# Shaping a nanobody interface on a Crateriforma DUF3553 protein

The surface that this nanobody covers on its target, a DUF3553 domain-containing protein from Crateriforma, is built from β-strands and their adjoining loops. Valines give it a hydrophobic patch, beside which lie charged arginine and glutamate side chains.

Target sequence: MNSHVAPRHFSVGDRLVDPERPKWGTGVVVRDSSAARSPTVGQRLDVEWEHRGLTTVLTATRNLKPLDA

Starting nanobody: QVQLQESGGGLVQPGGSLRLSCAASGFVSPIRSMGWFRQAPGKEREFVAASSRSGGSTNYADSVKGRFTISTDNAKNTVYLQMNSLNSGDTAVYYCAASLFNIRGADLESRWRYWGQGTQVTVSS

Predicted structure:
Amino acid sequence: MNSHVAPRHFSVGDRLVDPERPKWGTGVVVRDSSAARSPTVGQRLDVEWEHRGLTTVLTATRNLKPLDA
Amino acid sequence: QVQLQESGGGLVQPGGSLRLSCAASGFVSPIRSMGWFRQAPGKEREFVAASSRSGGSTNYADSVKGRFTISTDNAKNTVYLQMNSLNSGDTAVYYCAASLFNIRGADLESRWRYWGQGTQVTVSS
Repeated sequence: MNSHVAPRHFSVGDRLVDPERPKWGTGVVVRDSSAARSPTVGQRLDVEWEHRGLTTVLTATRNLKPLDA
Repeated sequence: QVQLQESGGGLVQPGGSLRLSCAASGFVSPIRSMGWFRQAPGKEREFVAASSRSGGSTNYADSVKGRFTISTDNAKNTVYLQMNSLNSGDTAVYYCAASLFNIRGADLESRWRYWGQGTQVTVSS
């Protein structure tokens, strides 16, 4: 378990994918609902998925990848 | 948050023209598509037209093809609907909508995240 590595940070408007859920398609961060900012804790994000709708994800527990285009 | 503000609706005689505008404001950079829907009294809301933000991809409902033209002005974050040769079947509230995704054709309404309040278009003699 890699607890010393800060999770990747995303901003509202960023596009991303979840490699473990490829059928959800592209996600767009619509809200950062984290209680406090900390680079080591990660974020609580509301993400709108192309084929799934709105979900809340924790960046500390998900390997989200940015989408370049 | 994104707000959509429609304008340009009104009363017009058959055969006339109107140009609707919809300006997007707020955090607009994630928007990929904008479009128009309409709802006549007692009917379900129906797709009218859609455009990608680049303007390179457009789609129209069959009932409006050749009469309506959608266009975009990205510098103003605005989409337009030029409506020509209007008839009584075009009477409806017209809604602007925006999506975070590229939309092709008359996709499900649930794929359009942001909606305006609507502008009335009335075609009567």

All structures and binding effects described here are predicted by computation, and none has been measured. Residues are numbered sequentially along each chain, without an antibody numbering scheme.

At the start, the binder's CDR1 loop sets Phe27 against target Val12 and Gly13, Pro30 against target Gly13, and Arg32 beside target Arg15. In CDR3, Leu100 and Phe101 lie over target Val28 and Glu48, while Arg111 and Arg113 form salt bridges with target Glu50 and Glu48, respectively. Each mutant is built on and compared with the template, the best design so far.

## R32S+F101I

R32S+F101I scores far below the starting template, and no reliable pose is found. Serine removes a positive charge beside target Arg15, while isoleucine replaces a ring that spans target Thr26, Val28, Glu48, Trp49 and Glu50. Losing that broad contact may outweigh any relief from repulsion.

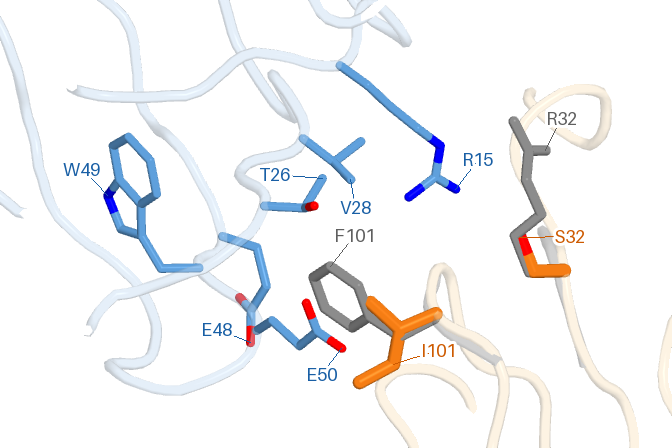
F101I+R32S laid onto the template's pose, with old side chains gray, new ones orange and target residues, including Arg15, Val28 and Trp49, blue. Only one of the repeated predictions is pictured each time, with dashes for its possible hydrogen bonds; the text counts only contacts that most of the models share.

## F101Y+R113K

The F101Y+R113K mutant also scores far below the template and cannot be placed with confidence. Both swaps are conservative, yet tyrosine adds a hydroxyl to a well-packed ring, and lysine lacks the guanidinium group that pairs with target Glu48. Either could be responsible.

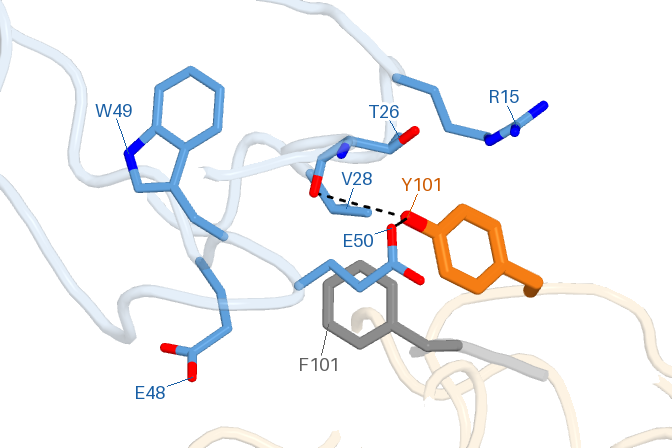
F101Y among target Thr26, Val28, Glu48, Trp49 and Glu50.

## F27V+F101L

With F27V+F101L, the score falls far below the template's. Smaller aliphatic groups replace the rings lying on target Val12 and Gly13 and around target Trp49. The pose is uncertain, but thinner packing in both loops is a plausible cause.

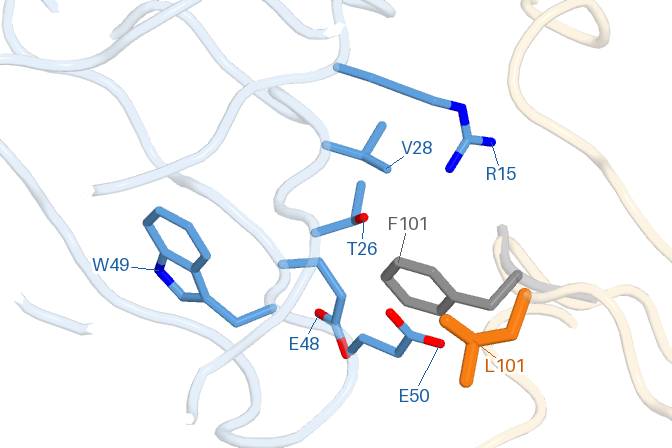
F101L superimposed on the template's pose, near target Thr26, Val28 and Trp49.

## R111S+R113K

R111S+R113K scores below the template. Serine cannot keep the salt bridge to target Glu50, and lysine offers target Glu48 the same charge in a different shape. Poorer charge pairing may explain the drop, although no dependable pose confirms it.

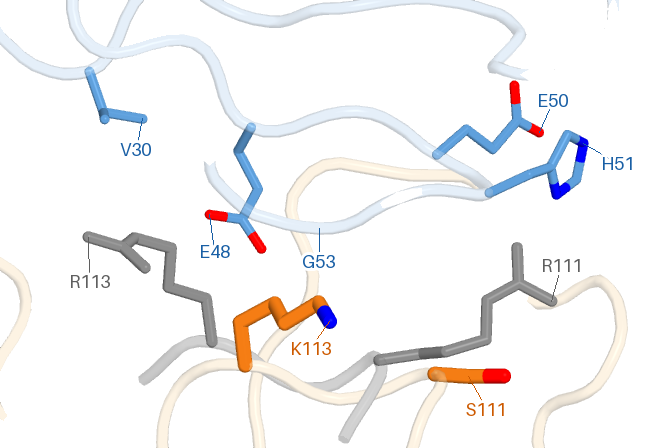
R113K+R111S with target Glu48, Glu50 and His51.

## P30Y+R32K+L100S

Combining P30Y+R32K+L100S gives a score far below the template's and no trustworthy placement. Tyrosine adds bulk at target Gly13, lysine keeps a positive charge by target Arg15, and serine removes the hydrophobic side chain covering target Val28 and Glu48. Their effects cannot be separated.

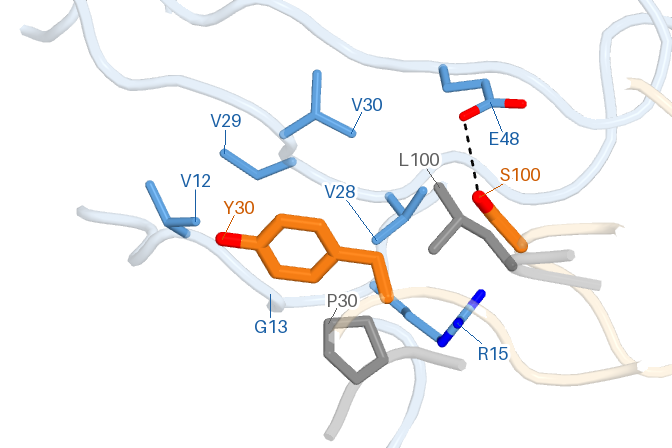
P30Y+L100S near target Gly13, Arg15, Val28 and Glu48.

## L100F+F101L

L100F+F101L scores far below the template, leaving the binding mode unresolved. The two neighbours over target Val28 and Glu48 simply trade side chains. Since composition is unchanged, the position of the ring appears to matter more than the loop's overall hydrophobicity.

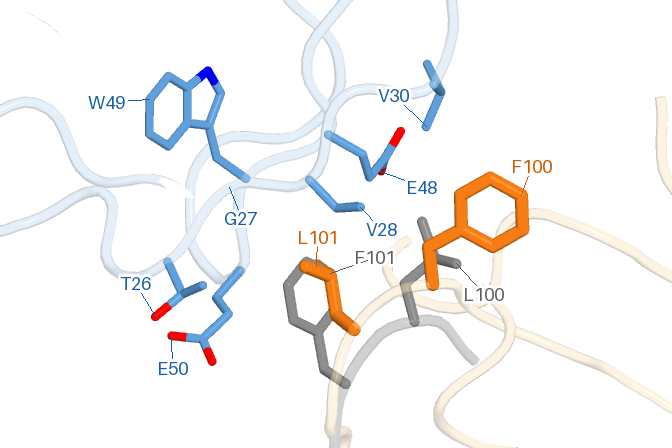
F101L+L100F with target Val28, Val30, Glu48 and Trp49.

## P30A+L100F

P30A+L100F scores above the template, and both swaps are carried forward. Phe100 keeps leucine's contacts with target Val28 and Glu48 and extends to target Val30. Ala30 gives up packing on target Gly13, but both positions retain their backbone hydrogen bonds to target Arg15.

Elsewhere, binder Gln1 and Phe27 now meet target Val30, and Arg113 adds packing against target Glu48. Fuller coverage of the valine patch may explain the gain, though neither swap is tested alone.

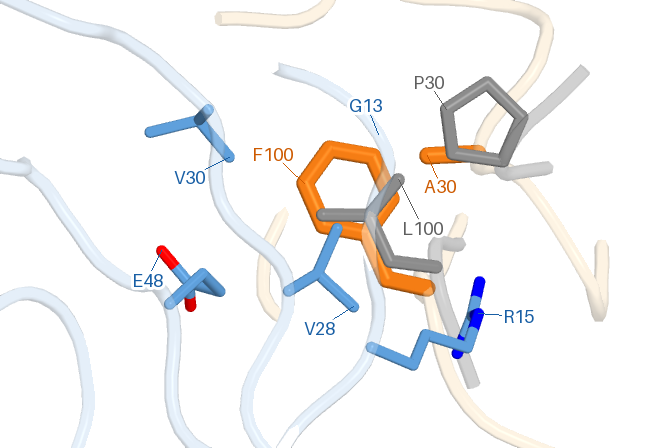
L100F+P30A beside target Gly13, Arg15, Val28, Val30 and Glu48.

## F27N+R111K+Y114D

The F27N+R111K+Y114D mutant scores far below the new template and has no reliable pose. In that template, Phe27 covers target Val12, Gly13 and Val30, Arg111 only grazes target His51, and Tyr114 hydrogen-bonds to target Glu48. Polar asparagine probably suits the valines poorly, and aspartate may repel the glutamate.

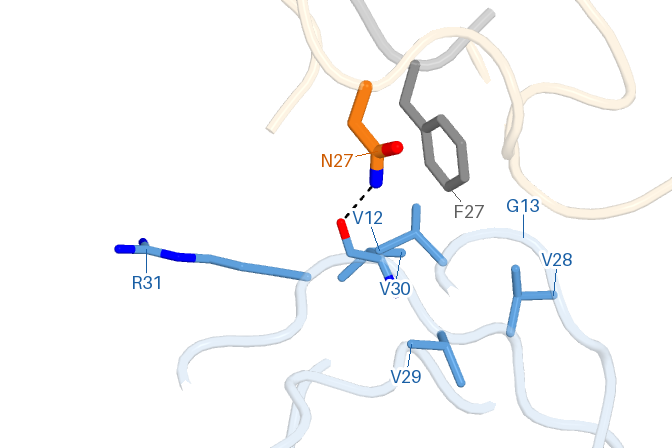
F27N with target Val12, Gly13 and Val30.

## F27R+F101Y

For F27R+F101Y, the score is far below the template's. Arginine brings charge to a position that rests on target valines, while tyrosine adds a polar group to the ring by target Trp49. Both could disturb nonpolar packing, but the complex is too uncertain to show how.

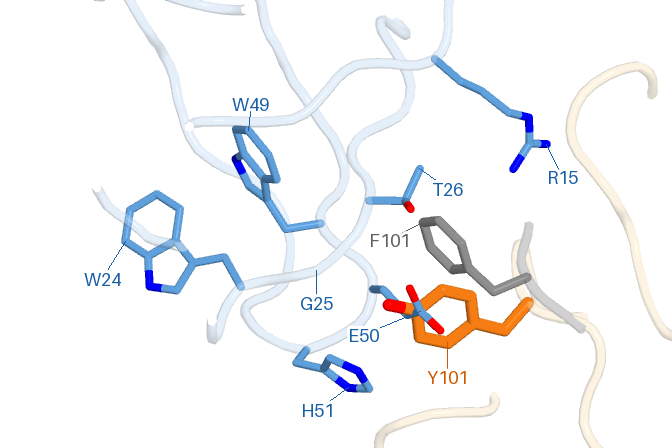
F101Y laid onto the template's pose, near target Thr26, Trp49 and Glu50.

## R32I+F101G+R113N

R32I+F101G+R113N scores far below the template, with no convincing placement. Isoleucine removes the like charge near target Arg15, but glycine deletes the Phe101 side chain and asparagine cannot form a salt bridge with target Glu48. Those losses probably dominate.

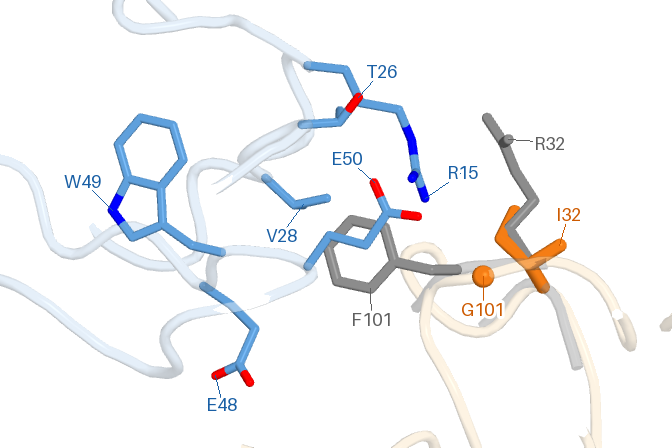
F101G+R32I overlaid on the template's pose, with target Arg15, Val28 and Trp49.

## M34W+N102K+G105R

M34W+N102K+G105R scores above the template and replaces it. None of the original residues touches the target steadily, and among the new ones only Lys102 brushes target Glu50. Binder Phe100 even loses its contact with target Val30. Added positive charge might complement the target's glutamates, but the contacts do not explain this gain.

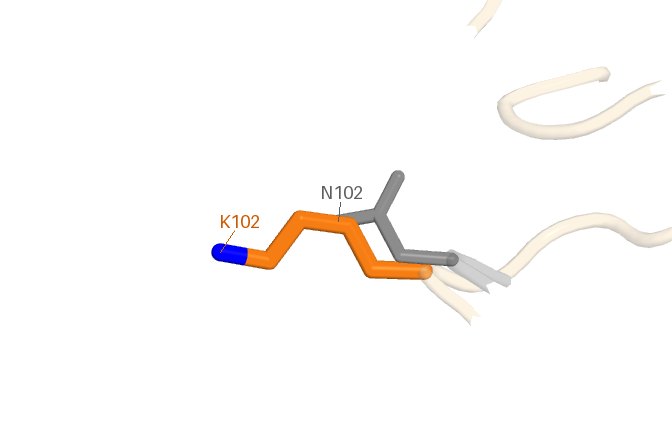
N102K, with no target residue near enough to be drawn.

## R32A+F101P+R113D

With R32A+F101P+R113D, the design scores far below the template and its pose becomes uncertain. Alanine shortens the side chain lying against target Arg15, proline removes the aromatic ring and constrains the backbone, and aspartate reverses the charge facing target Glu48. Lost packing and new repulsion may both contribute.

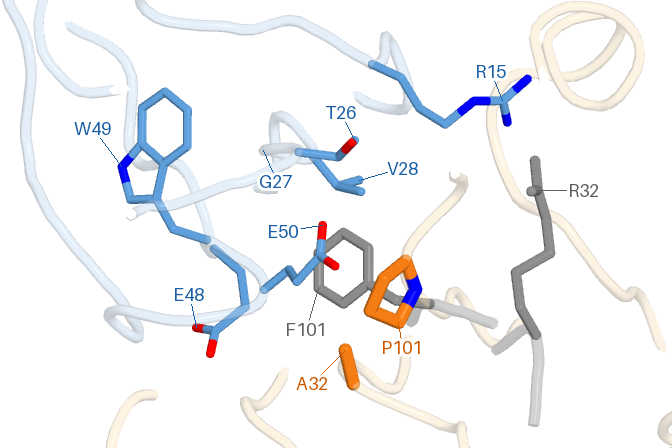
F101P+R32A with target Arg15, Thr26, Glu48 and Trp49.

## F27L+A30L

The F27L+A30L mutant scores above the template, so both leucines are kept. Leu27 stays on target Val30 but lets go of target Val12. Leu30 preserves the backbone hydrogen bond to target Arg15 and adds packing on target Gly13 and Val28, while binder Phe100 regains target Val30. The pair seems to spread hydrophobic bulk more usefully across the strands.

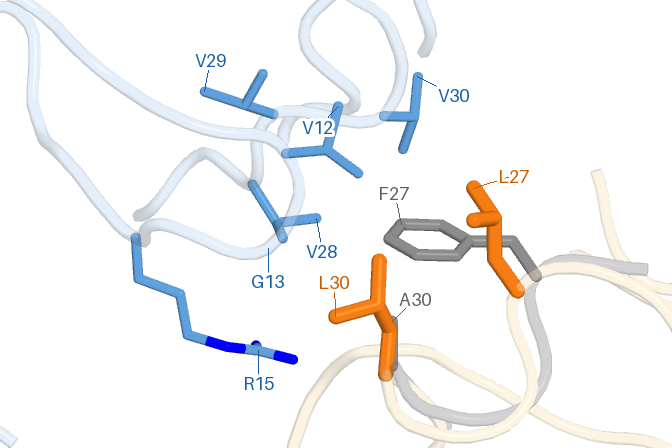
A30L+F27L near target Val12, Gly13, Val28 and Val30.

## F100L+F101Y

F100L+F101Y scores far below this template. Leu100 falls short of target Val30. Tyr101 gains hydrogen bonds to the backbone of target Thr26, Val28, Glu48 and Glu50, but stops packing on target Val28 and Glu48, and binder Tyr114 also loses its packing on that glutamate. The new polar contacts apparently fail to repay the lost packing and the cost of taking a hydroxyl out of water.

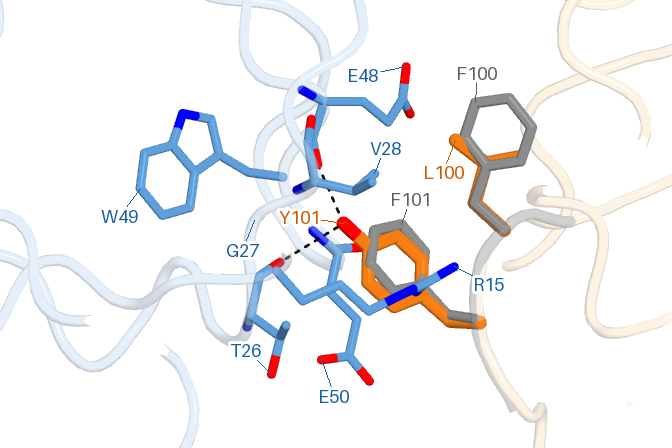
F101Y+F100L among target Thr26, Val28, Glu48 and Glu50.

## L30Y+F100L+R113L

Together, L30Y+F100L+R113L score far below the template. Tyr30 leaves target Val28 to lie against target Val12 and hydrogen-bond to its backbone. Leu100 loses target Val30, and Leu113 touches target Glu48 without a salt bridge, while Tyr114 no longer packs there. Reduced valine coverage and the missing charge pair are both plausible causes.

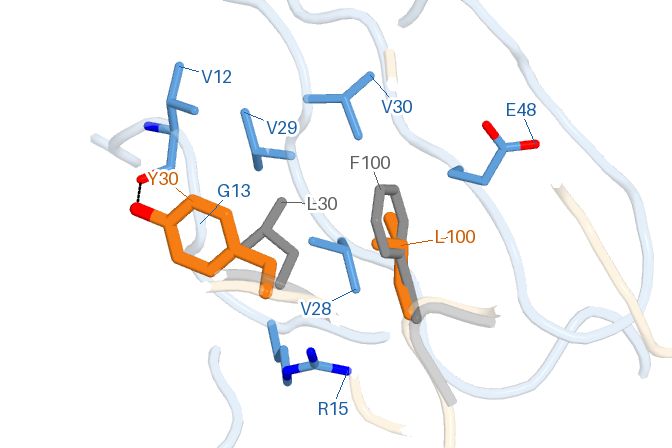
F100L+L30Y with target Val12, Gly13, Val28 and Val30.

## R32Q+S54P

R32Q+S54P scores about level with the template, which is retained. Gln32 still rests against target Arg15 without carrying a like charge, and position 54 in CDR2 makes no lasting contact as serine or proline. The apparent repulsion between the arginines may therefore cost little, unless the two swaps offset each other.

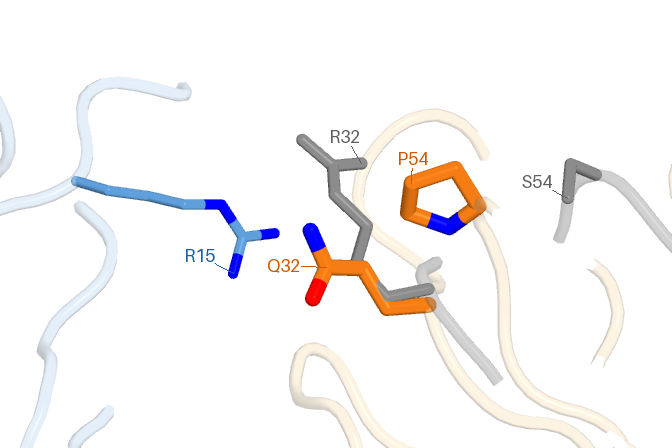
R32Q+S54P with target Arg15.

## R113L+Y114N

The R113L+Y114N mutant scores below the template. Both positions engage target Glu48: Leu113 exchanges the salt bridge for packing, and Asn114 keeps a hydrogen bond but loses tyrosine's packing. This glutamate seems better served by a positive partner with an aromatic neighbour.

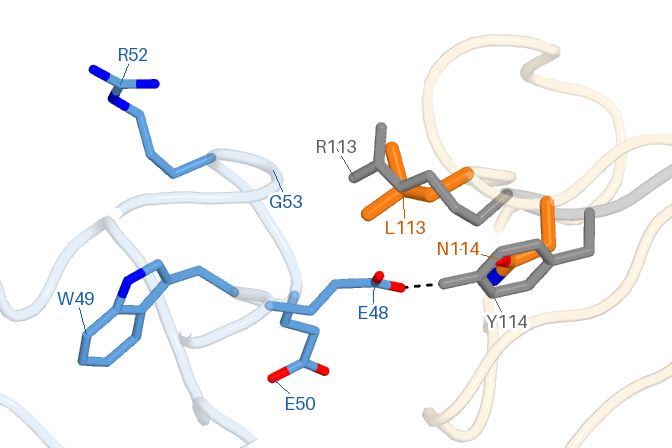
R113L+Y114N near target Glu48, Trp49 and Glu50.

## R32Q+I103V

R32Q+I103V leaves the score essentially unchanged, and neither swap is adopted. Gln32 now only skims target Arg15, binder Leu30 loses target Gly13, and position 103 has no stable contact before or after. Once more, a mutant that neutralizes position 32 shows no clear benefit.

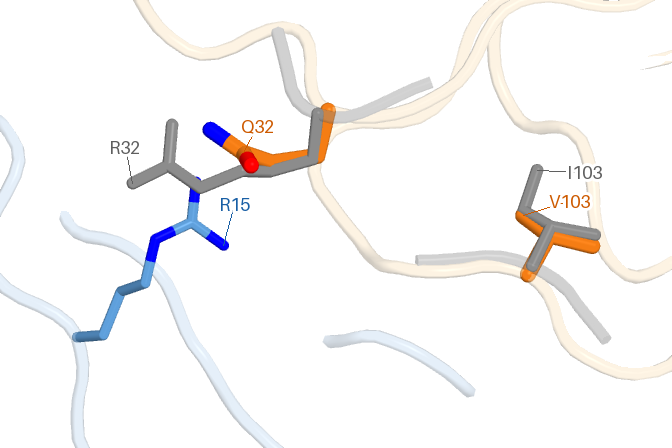
R32Q+I103V with target Arg15.

## L27H+L30E+R32I

L27H+L30E+R32I scores far below the template. His27 keeps target Val30 and adds a hydrogen bond to its backbone, Glu30 retains leucine's contacts, and Ile32 makes only faint contact with target Arg15. The contacts alone hardly explain so large a drop. One possibility is the cost of holding a carboxylate against nonpolar target Gly13 and Val28.

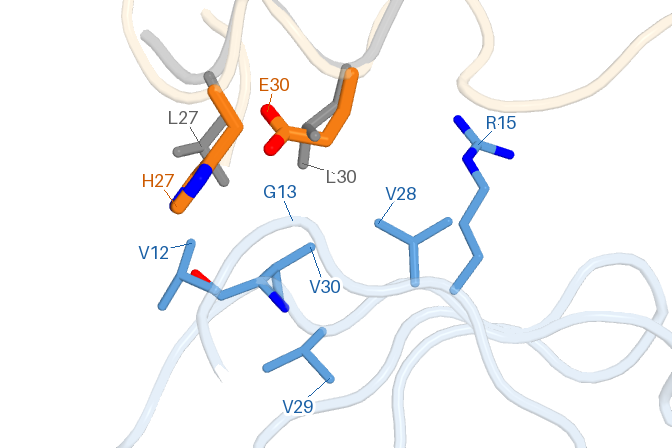
L30E+L27H beside target Gly13, Arg15, Val28 and Val30.

## The resulting design

The best design is the template established by F27L+A30L. Relative to the start it carries F27L+P30L+M34W+L100F+N102K+G105R and scores far higher, with a predicted interface of moderate confidence.

Final sequence: QVQLQESGGGLVQPGGSLRLSCAASGLVSLIRSWGWFRQAPGKEREFVAASSRSGGSTNYADSVKGRFTISTDNAKNTVYLQMNSLNSGDTAVYYCAASFFKIRRADLESRWRYWGQGTQVTVSS

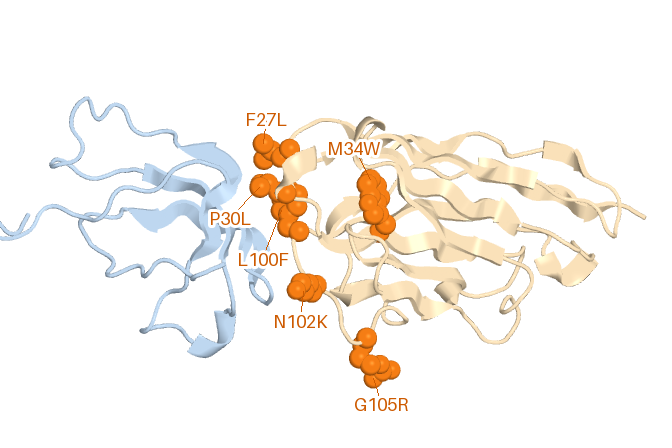
The whole final complex, with the target pale blue, the binder pale orange and side chains that differ from the start as orange spheres.

## What this target wants from a binder

The predictions favor hydrophobic cover over target Val28 and Val30. In CDR3, this means phenylalanine at both 100 and 101, the latter extending across target Thr26 and Glu48 to Glu50. Every mutant that replaces Phe101 scores far below its template, even with tyrosine, although each also carries another swap. In CDR1, the favored pair is Leu27 and Leu30. Backbone hydrogen bonds from binder positions 30 and 100 to target Arg15 accompany this packing.

Beside the hydrophobic patch, the models favor Arg113 for a salt bridge to target Glu48 and Tyr114 for a hydrogen bond and packing on the same residue. Binder position 32 appears to accept glutamine as readily as arginine. Trp34, Lys102 and Arg105 are favored as a group, for reasons that remain unclear.

The predictions argue against combinations that remove or hydroxylate the Phe101 ring, put charged or polar side chains on the valine patch, or take away the positive partner of target Glu48. Extra hydrogen bonds do not rescue the mutants that make such changes.